Client: The site on the sporulation protein YabP mixes charged side chains, greasy ones and polar backbone along its strands and a loop. How does a nanobody suit all three?

Consultant: Burying greasy surface pays, provided the polar groups buried with it find partners. Every structure and binding outcome here is predicted, not measured.

Client: The target is: MEFEHKMEGQTQIVTLKNRKNLEITGIKKIESLNSEEFFIHTNLGDMLVRGEQLEMQHLDIEKGILWINGLVYSIEYVESLKKNKNKSSFMGKLFK

The starting nanobody is: EVQLVESGGGLVQAGGSLRLSCVASGISEPLYNSAWYRQPPGNERDWVATIVDDVTTYADSVKGRFTVSRDNAKNTLYLQMNSLEPEDTATYYCWDNDNKIWGQGTLVTVSS

Structure prediction before any mutation:
């Protein structure tokens, strides 16, 4: 089986304006944040946002709405290989 | 048995200040992932402020006037409200994101 659960019925919207104003819905929890990275648990998987001078502008945590301001470099969904397999992939472990 | 109880609400003149408290009982961890919301009369509940660990963020309408803080030893979340305006009139609620619970609310009325 290629994946463990379906994501049907879950919604998330990611809006990036001018590479500076990022809005993300479906936030469950912010695992860590600083001016260069946000690591976020979302309803569609873990997400890594990287950039410069990142700042949490808005977090309606009950509704799961997060706004990040700053210069955005990348927005990446991060799937842990340990979630699907026990085979070692140290790259997945190192970059989480 | 996890419960949140807000207090500190009341009647205050515009320009005044109030400090709200949200005391948690029955929790095993401090309120690291918590927020304040408010519900103006006849309106929906609006987000006010969030604290994640030691990082805070505020709605634009309260930024610079409201401050969230947490006392882990007392399991208490605070909302310091300064320079109050009539538009700040609402029932204020705290939210514990780890346990997914609301407090019962405390009414703040700001008179002009």
């Amino acid at each position: 089986m290629e994946f463990e659960h379906k994501m049907e019925g879950q919604t998330q919207i990611v809006t990036l304006k001018n590479r500076k104003n990022l809005e993300i819905t479906g936030i469950k929890k912010i695992e860590s944040l600083n001016s260069e990275e946000f690591f976020i648990h979302t309803n569609l998987g873990d997400m890594l946002v990287r950039g410069e001078q990142l700042e949490m502008q808005h977090l309606d945590i009950e509704k799961g709405i997060l706004w990040i301001n700053g210069l955005v470099y990348s927005i990446e969904y991060v799937e842990s290989l340990k979630k699907n397999k026990n085979k070692s992939s140290f790259m997945g472990k190192l970059f989480k | 048995e996890v419960q949140l109880v807000e207090s500190g609400g009341g009647l205050v003149q515009a320009g005044g200040s109030l400090r709200l408290s949200c005391v948690a009982s029955g929790i095993s961890e401090p309120l690291y992932n918590s927020a304040w919301y408010r519900q103006p009369p006849g309106n929906e509940r609006d987000w006010v402020a969030t604290i994640v660990d030691d990082v805070t963020t505020y709605a634009d309408s309260v930024k610079g006037r409201f401050t969230v803080s947490r006392d882990n030893a007392k399991n208490t979340l605070y909302l310091q409200m300064n320079s109050l305006e009539p538009e700040d009139t609402a029932t204020y609620y705290c939210w514990d994101n780890d346990n997914k619970i609301w407090g019962q609310g405390t009414l703040v009325t700001v008179s002009s």

Numbering runs sequentially along each chain, not by an antibody scheme. Edits are always to the binder, and the baseline is the best design so far.

The first trial is A35→G + N97→M. A35 grazes target I61, while N97 rests on it and hydrogen-bonds to target K28's backbone. Is the binder predicted to bind more or less avidly?

Consultant: Far less avidly, the prediction suggests, and no reliable pose emerges. Methionine cannot replace that hydrogen bond and glycine may loosen CDR1, so either could be responsible.

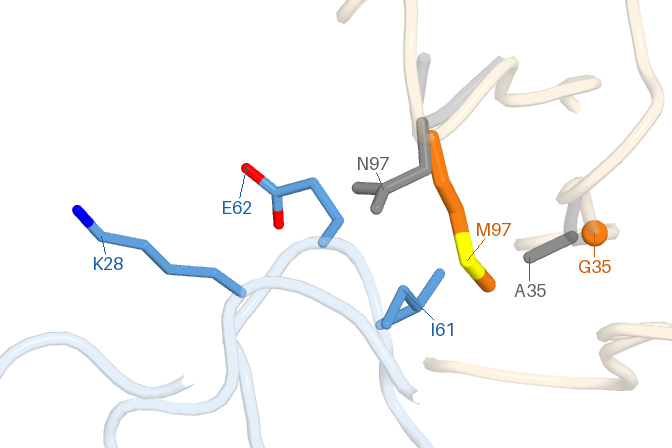
A35→G + N97→M near target K28, I61 and E62, with old side chains gray, new ones orange and target residues blue. The close-ups each come from a single predicted structure, whose polar contacts are dashed; some don't hold up in repeat predictions, and the text doesn't count them.

Client: T50, in CDR2, hydrogen-bonds to target L59's backbone and lies against target L59 and I61. Is the binder worse after T50→N?

Consultant: Yes, it is predicted to bind far worse, with no dependable pose. Asparagine can hydrogen-bond, but probably lacks the shape and methyl group that suit these greasy neighbours.

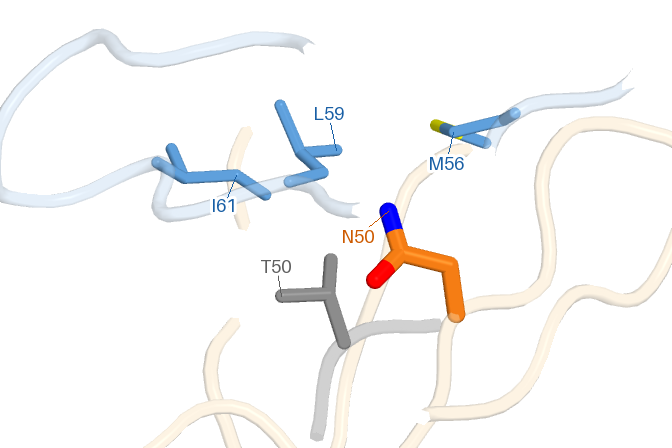
T50→N beside target M56, L59 and I61.

Client: Tell me whether T50→Q, replacing that same contact with target L59 and I61, affects binding.

Consultant: It seems to: predicted binding weakens greatly, and the placement is again uncertain. With both amides faring badly, this spot appears to need threonine's compact, branched form.

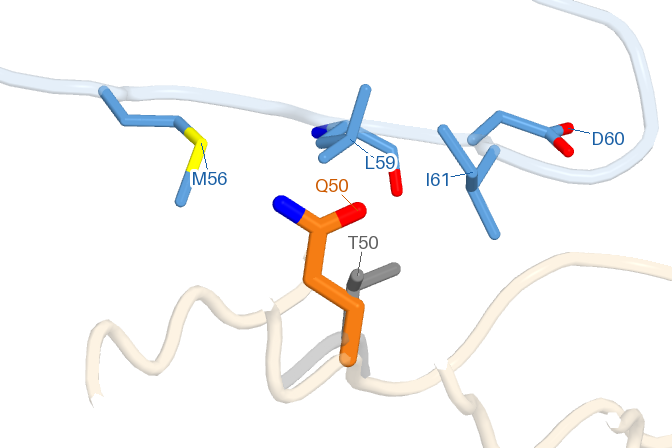
T50→Q beside target M56, L59, D60 and I61.

Client: W95, in CDR3, leans on target E62. If we make W95→N, do we lose predicted affinity?

Consultant: Yes, predicted affinity falls steeply, leaving no convincing complex. The large ring may support neighbouring binder residues as well as covering the glutamate.

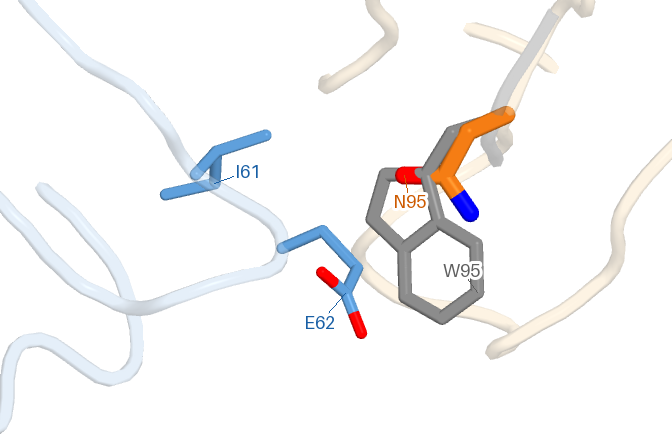
W95→N near target I61 and E62.

Client: Binder T57 hydrogen-bonds to the backbone of target M56, Q57 and H58, and packs against target M56, H58 and L59. Does the T57→S variant retain less computed affinity?

Consultant: Yes, far less in the prediction, and no pose is trustworthy. Serine keeps the hydroxyl, so the missing methyl probably matters, for packing or for holding the strand's shape.

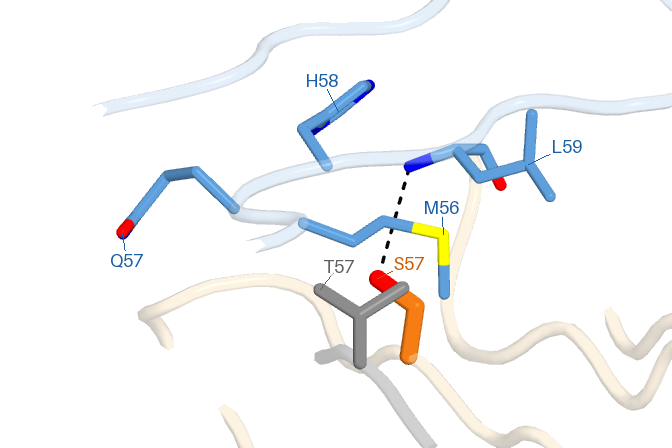
T57→S beside target M56, Q57, H58 and L59.

Client: Neither S34 nor D53 has a lasting target contact. After S34→T + D53→G, is predicted binding more or less avid?

Consultant: Much less avid, the model suggests, with no settled pose. The contacts don't explain it, and the edits can't be separated here.

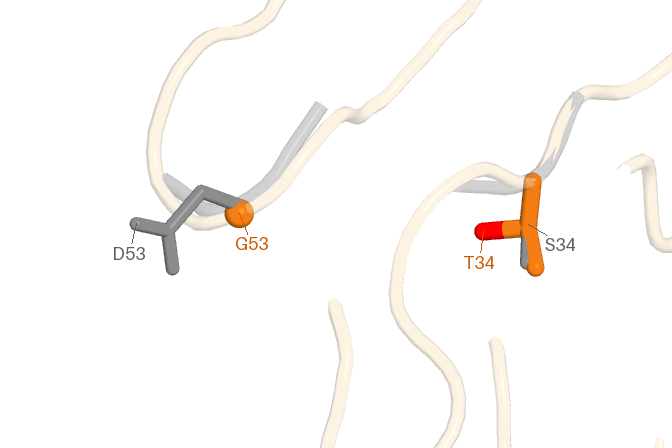
S34→T + D53→G, with no target residue near enough to draw.

Client: N33, in CDR1, only brushes target K29. Is the binder worse after N33→L?

Consultant: No, it is predicted to bind better, and this becomes the baseline. Leucine nestles against target I30, L59 and I61, plausibly burying a greasy patch that asparagine suits poorly. Binder Y32 gains a hydrogen bond to target E31's backbone, binder R45 a salt bridge to target E62, and binder T57 packing against target Q57. Binder W95 loses its hold on target E62.

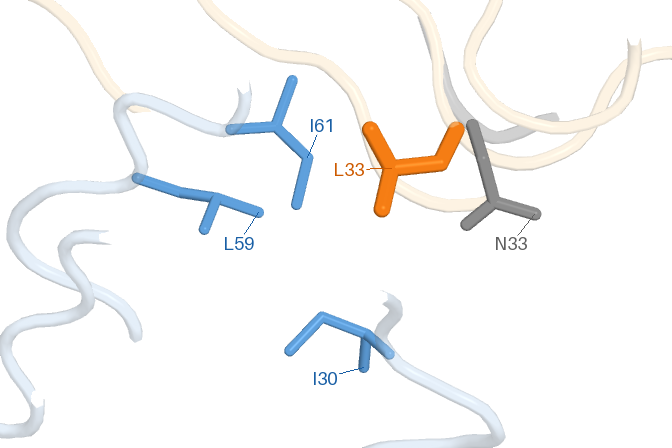
N33→L beside target I30, L59 and I61.

Client: Binder L33 now covers that patch, and T56 skims target M56. Tell me whether L33→F + T56→D affects binding.

Consultant: It seems to: modelled binding weakens sharply, with no credible pose. The ring might crowd the patch, or aspartate's charge might sit badly near methionine.

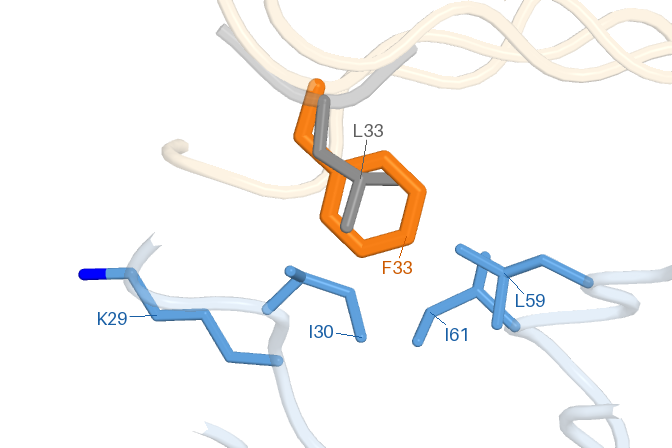
L33→F beside target K29, I30, L59 and I61.

Client: V52 packs against target I30, L33 and M56. If we make V52→I, do we lose modelled affinity?

Consultant: Yes, a great deal by prediction, and the complex is no longer well defined. Isoleucine is just one carbon larger, which suggests a space already snugly filled.

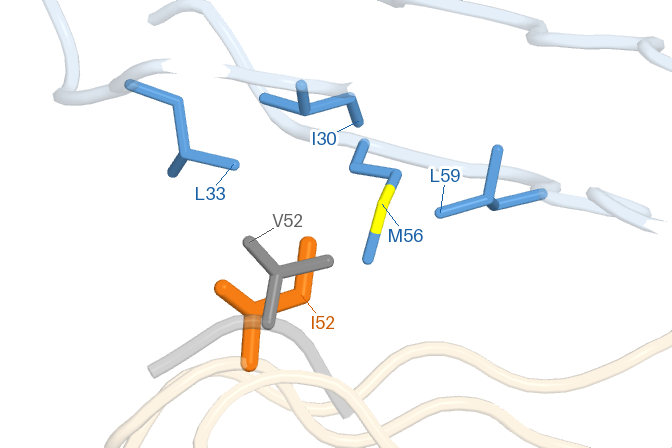
V52→I among target I30, L33, M56 and L59.

Client: V55 rests on target L33 and M56. Does the V55→A variant retain less computed affinity?

Consultant: No, it is predicted to hold more, so the edit joins the baseline. Alanine only grazes those two residues. Less bulk may let CDR2 settle more comfortably, though no new contact confirms that.

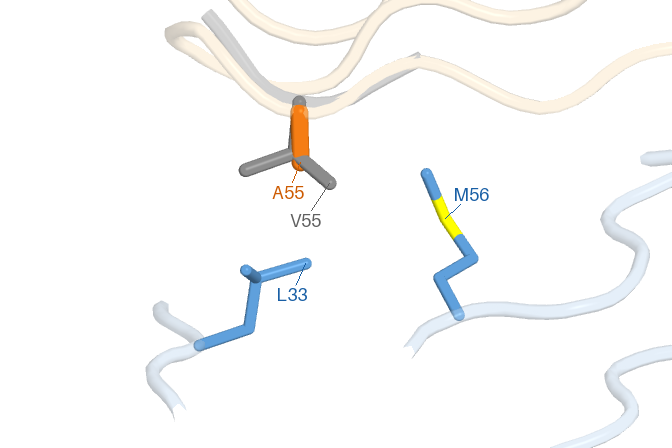
V55→A beside target L33 and M56.

Client: Y32 lies against target E31 and hydrogen-bonds to its backbone. After Y32→W, is modelled binding more or less avid?

Consultant: Less avid, by this prediction. Tryptophan bonds to target I30's backbone instead and gives up the E31 packing, apparently a poorer fit to this strand.

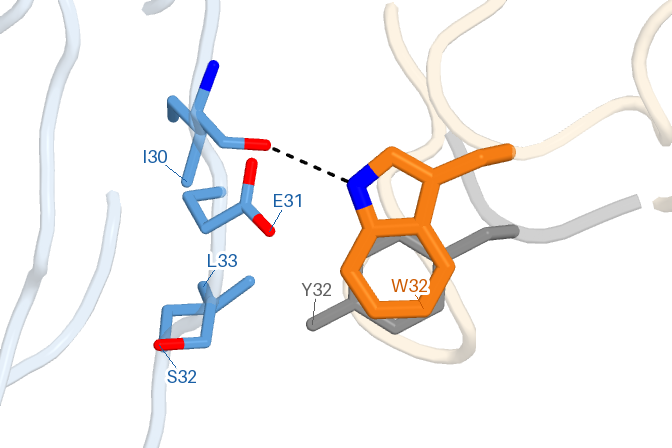
Y32→W along target I30, E31, S32 and L33.

Client: Y32 still holds target E31, and Y58 lightly touches target Q57. Is the binder worse after Y32→H + Y58→R?

Consultant: Yes, it is expected to bind far worse. Histidine also shifts to target I30's backbone, while arginine remains marginal at Q57. Losing the E31 contact is a plausible cause, but arginine may contribute.

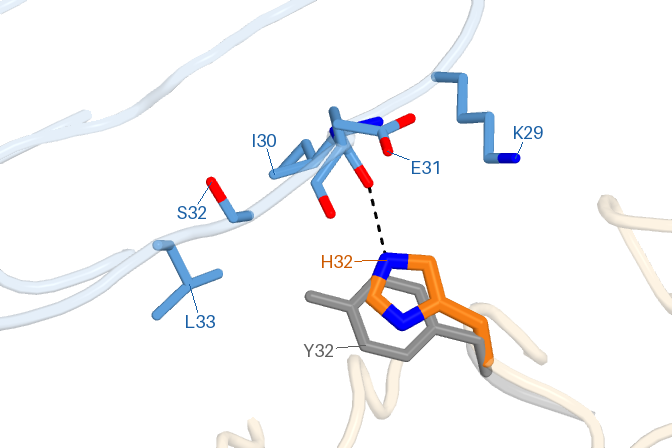
Y32→H along target K29, I30, E31, S32 and L33.

Client: In this baseline, T57 packs against target M56, Q57 and H58 and bonds to the backbone of the last two. Tell me whether T57→S affects binding here.

Consultant: It seems to: predicted binding again weakens greatly. Serine keeps the M56 and H58 packing but loses Q57, and its hydrogen bonding moves to target L59's backbone. Threonine's methyl may help aim the hydroxyl.

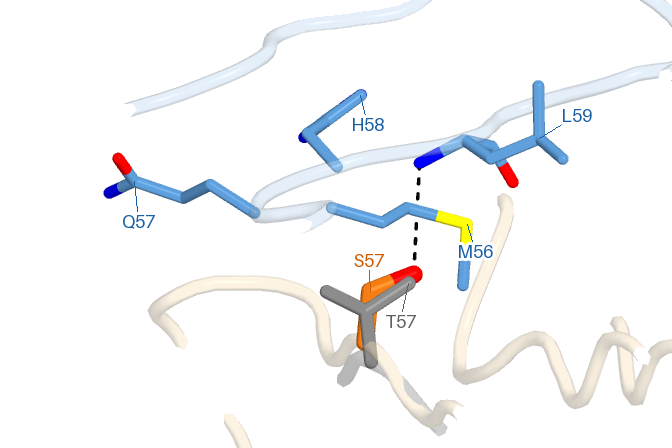
T57→S against target M56, Q57, H58 and L59.

Client: Y32 grips target E31, and binder L33 covers target I30, L59 and I61. If we make Y32→F + L33→F, do we lose predicted affinity?

Consultant: Yes, computed affinity falls. Binder F32, lacking the hydroxyl, only brushes target I30 and E31. Binder F33 keeps the patch and adds target K29, while binder W95 reaches target I61. So a ring can fit at 33, and the loss may come from position 32, though neither edit is isolated.

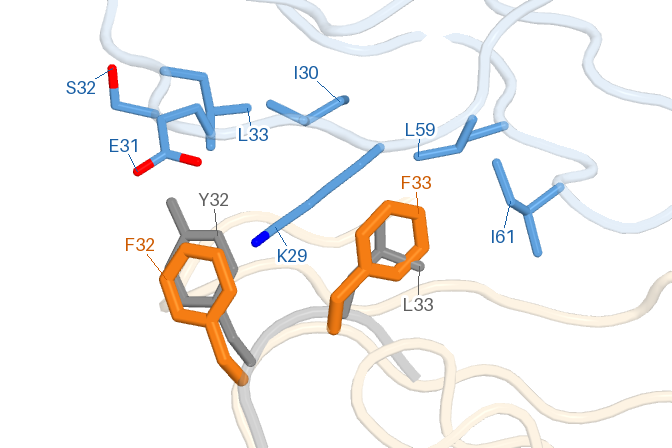
Y32→F + L33→F near target I30, E31, L59 and I61.

Client: Binder L33 sits on the same patch, and N97 touches target I61 and bonds to target K28's backbone. Does the L33→E + N97→L variant retain less modelled affinity?

Consultant: Yes, far less is predicted, without a reliable pose. It would put a charge against greasy side chains and remove a hydrogen-bonding amide, and either could be costly.

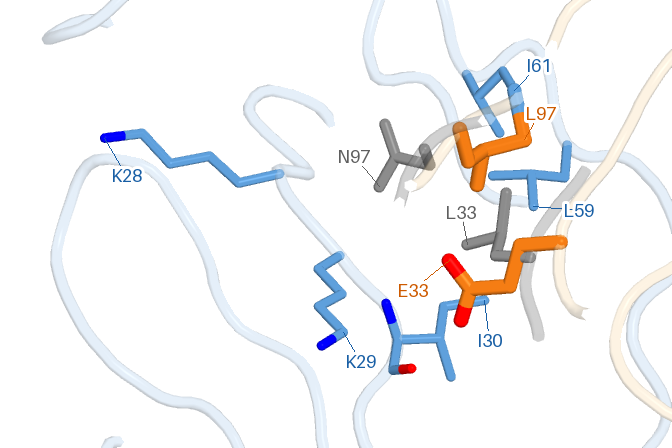
L33→E + N97→L near target K28, I30, L59 and I61.

Client: After Y32→D alone, replacing the ring that holds target E31, is computed binding more or less avid?

Consultant: Far less avid, the prediction says. Aspartate merely skims target K29. Binder L33 also loses target I30 and L59, and binder V52 loses target L33. A short acid near E31 may be repelled, unseating its neighbours.

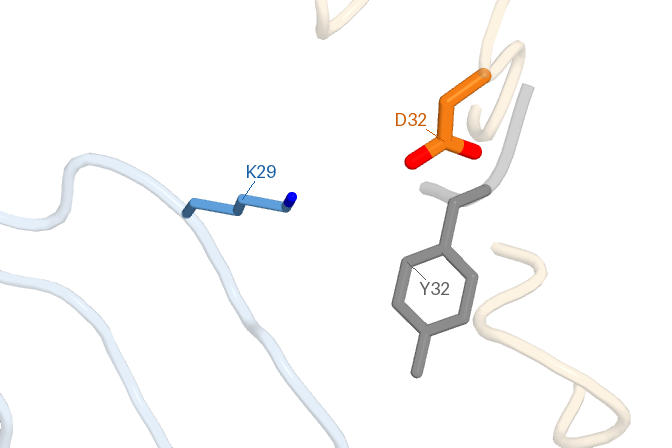
Y32→D near target K29.

Client: Y32 has its E31 contact, and K100 just reaches target K28. Is the binder worse after Y32→L + K100→R?

Consultant: Yes, far worse as modelled, with no convincing placement. Leucine offers neither ring nor hydroxyl, which fits the other losses at 32, though arginine's share is unknown.

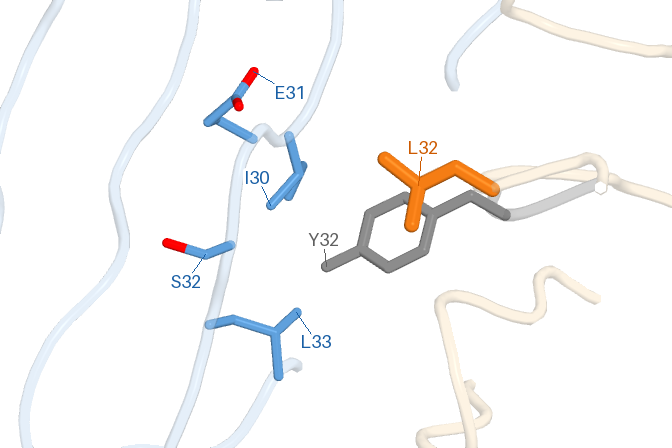
Y32→L along target I30, E31, S32 and L33.

Client: D53 has no lasting target contact, and Y58 grazes target Q57. Tell me whether D53→G + Y58→G affects binding.

Consultant: It seems to: predicted binding improves, and both edits enter the baseline. Neither glycine keeps a steady target contact, and binder T57 loses its bond to target H58's backbone, so contacts don't explain the gain. CDR2 may relax, but neither edit can take sole credit. It does hint that S34→T was the trouble in the earlier pairing with D53→G.

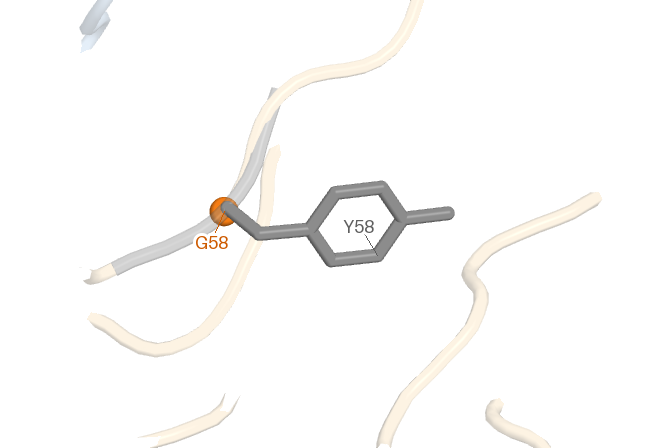
Y58→G, with no target residue near enough to draw.

Client: D98, in CDR3, lightly touches target K29. If we make D98→Q, do we lose computed affinity?

Consultant: Yes, predicted affinity falls. Glutamine has no steady target contact, although binder T57 gains a bond to target M56's backbone. Aspartate's charge may offer a loose attraction to the lysine.

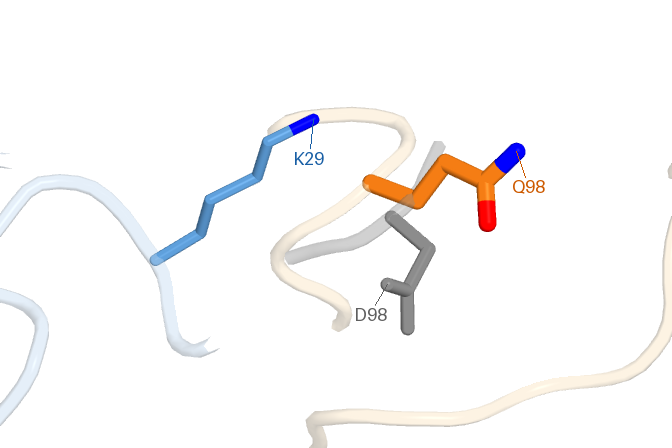
D98→Q near target K29.

Client: Which design is best overall?

Consultant: The one carrying N33→L, V55→A, D53→G and Y58→G. It is predicted to bind far better than the start, with a confidently modelled interface.

Its sequence is: EVQLVESGGGLVQAGGSLRLSCVASGISEPLYLSAWYRQPPGNERDWVATIVGDATTGADSVKGRFTVSRDNAKNTLYLQMNSLEPEDTATYYCWDNDNKIWGQGTLVTVSS

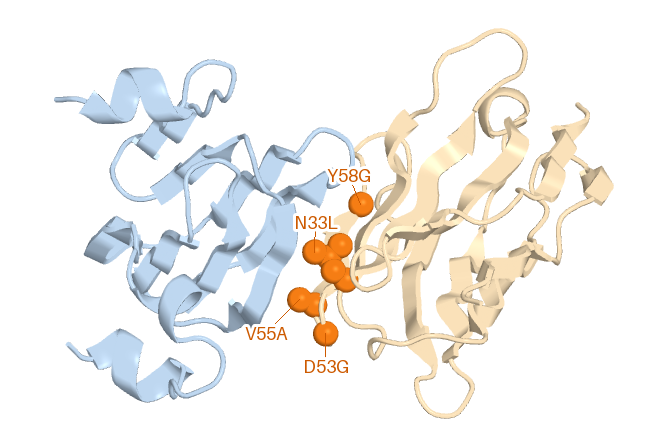
The whole final complex, target pale blue and binder pale orange, with side chains that differ from the start as orange spheres.

Client: What does this target want from a binder?

Consultant: The predictions favor a close hydrophobic fit bordered by hydrogen bonds to the target's backbone. Binder L33 covers target K29, I30, L59 and I61, while binder V52 meets target I30, L33 and M56, with small alanine preferred at binder 55. Threonines at binder 50 and 57 bond to the backbone of target L59 and Q57. Tyrosine is favored at binder 32, against target E31, though the final model retains only its packing. Binder N97 bonds to target K28's backbone, but is never edited alone.

The framework contributes too, though these positions go unvaried: binder W47 lies along target H58 to D60, binder Y37 hydrogen-bonds to target D60 and the following loop, and binder R45 and W102 meet target E62 by salt bridge and packing.

On the binder, the predictions argue against amides at 50, serine at 57, extra bulk at 52, and tryptophan or aspartate at 32. They also favor keeping W95 and D98, however modest their direct contacts look.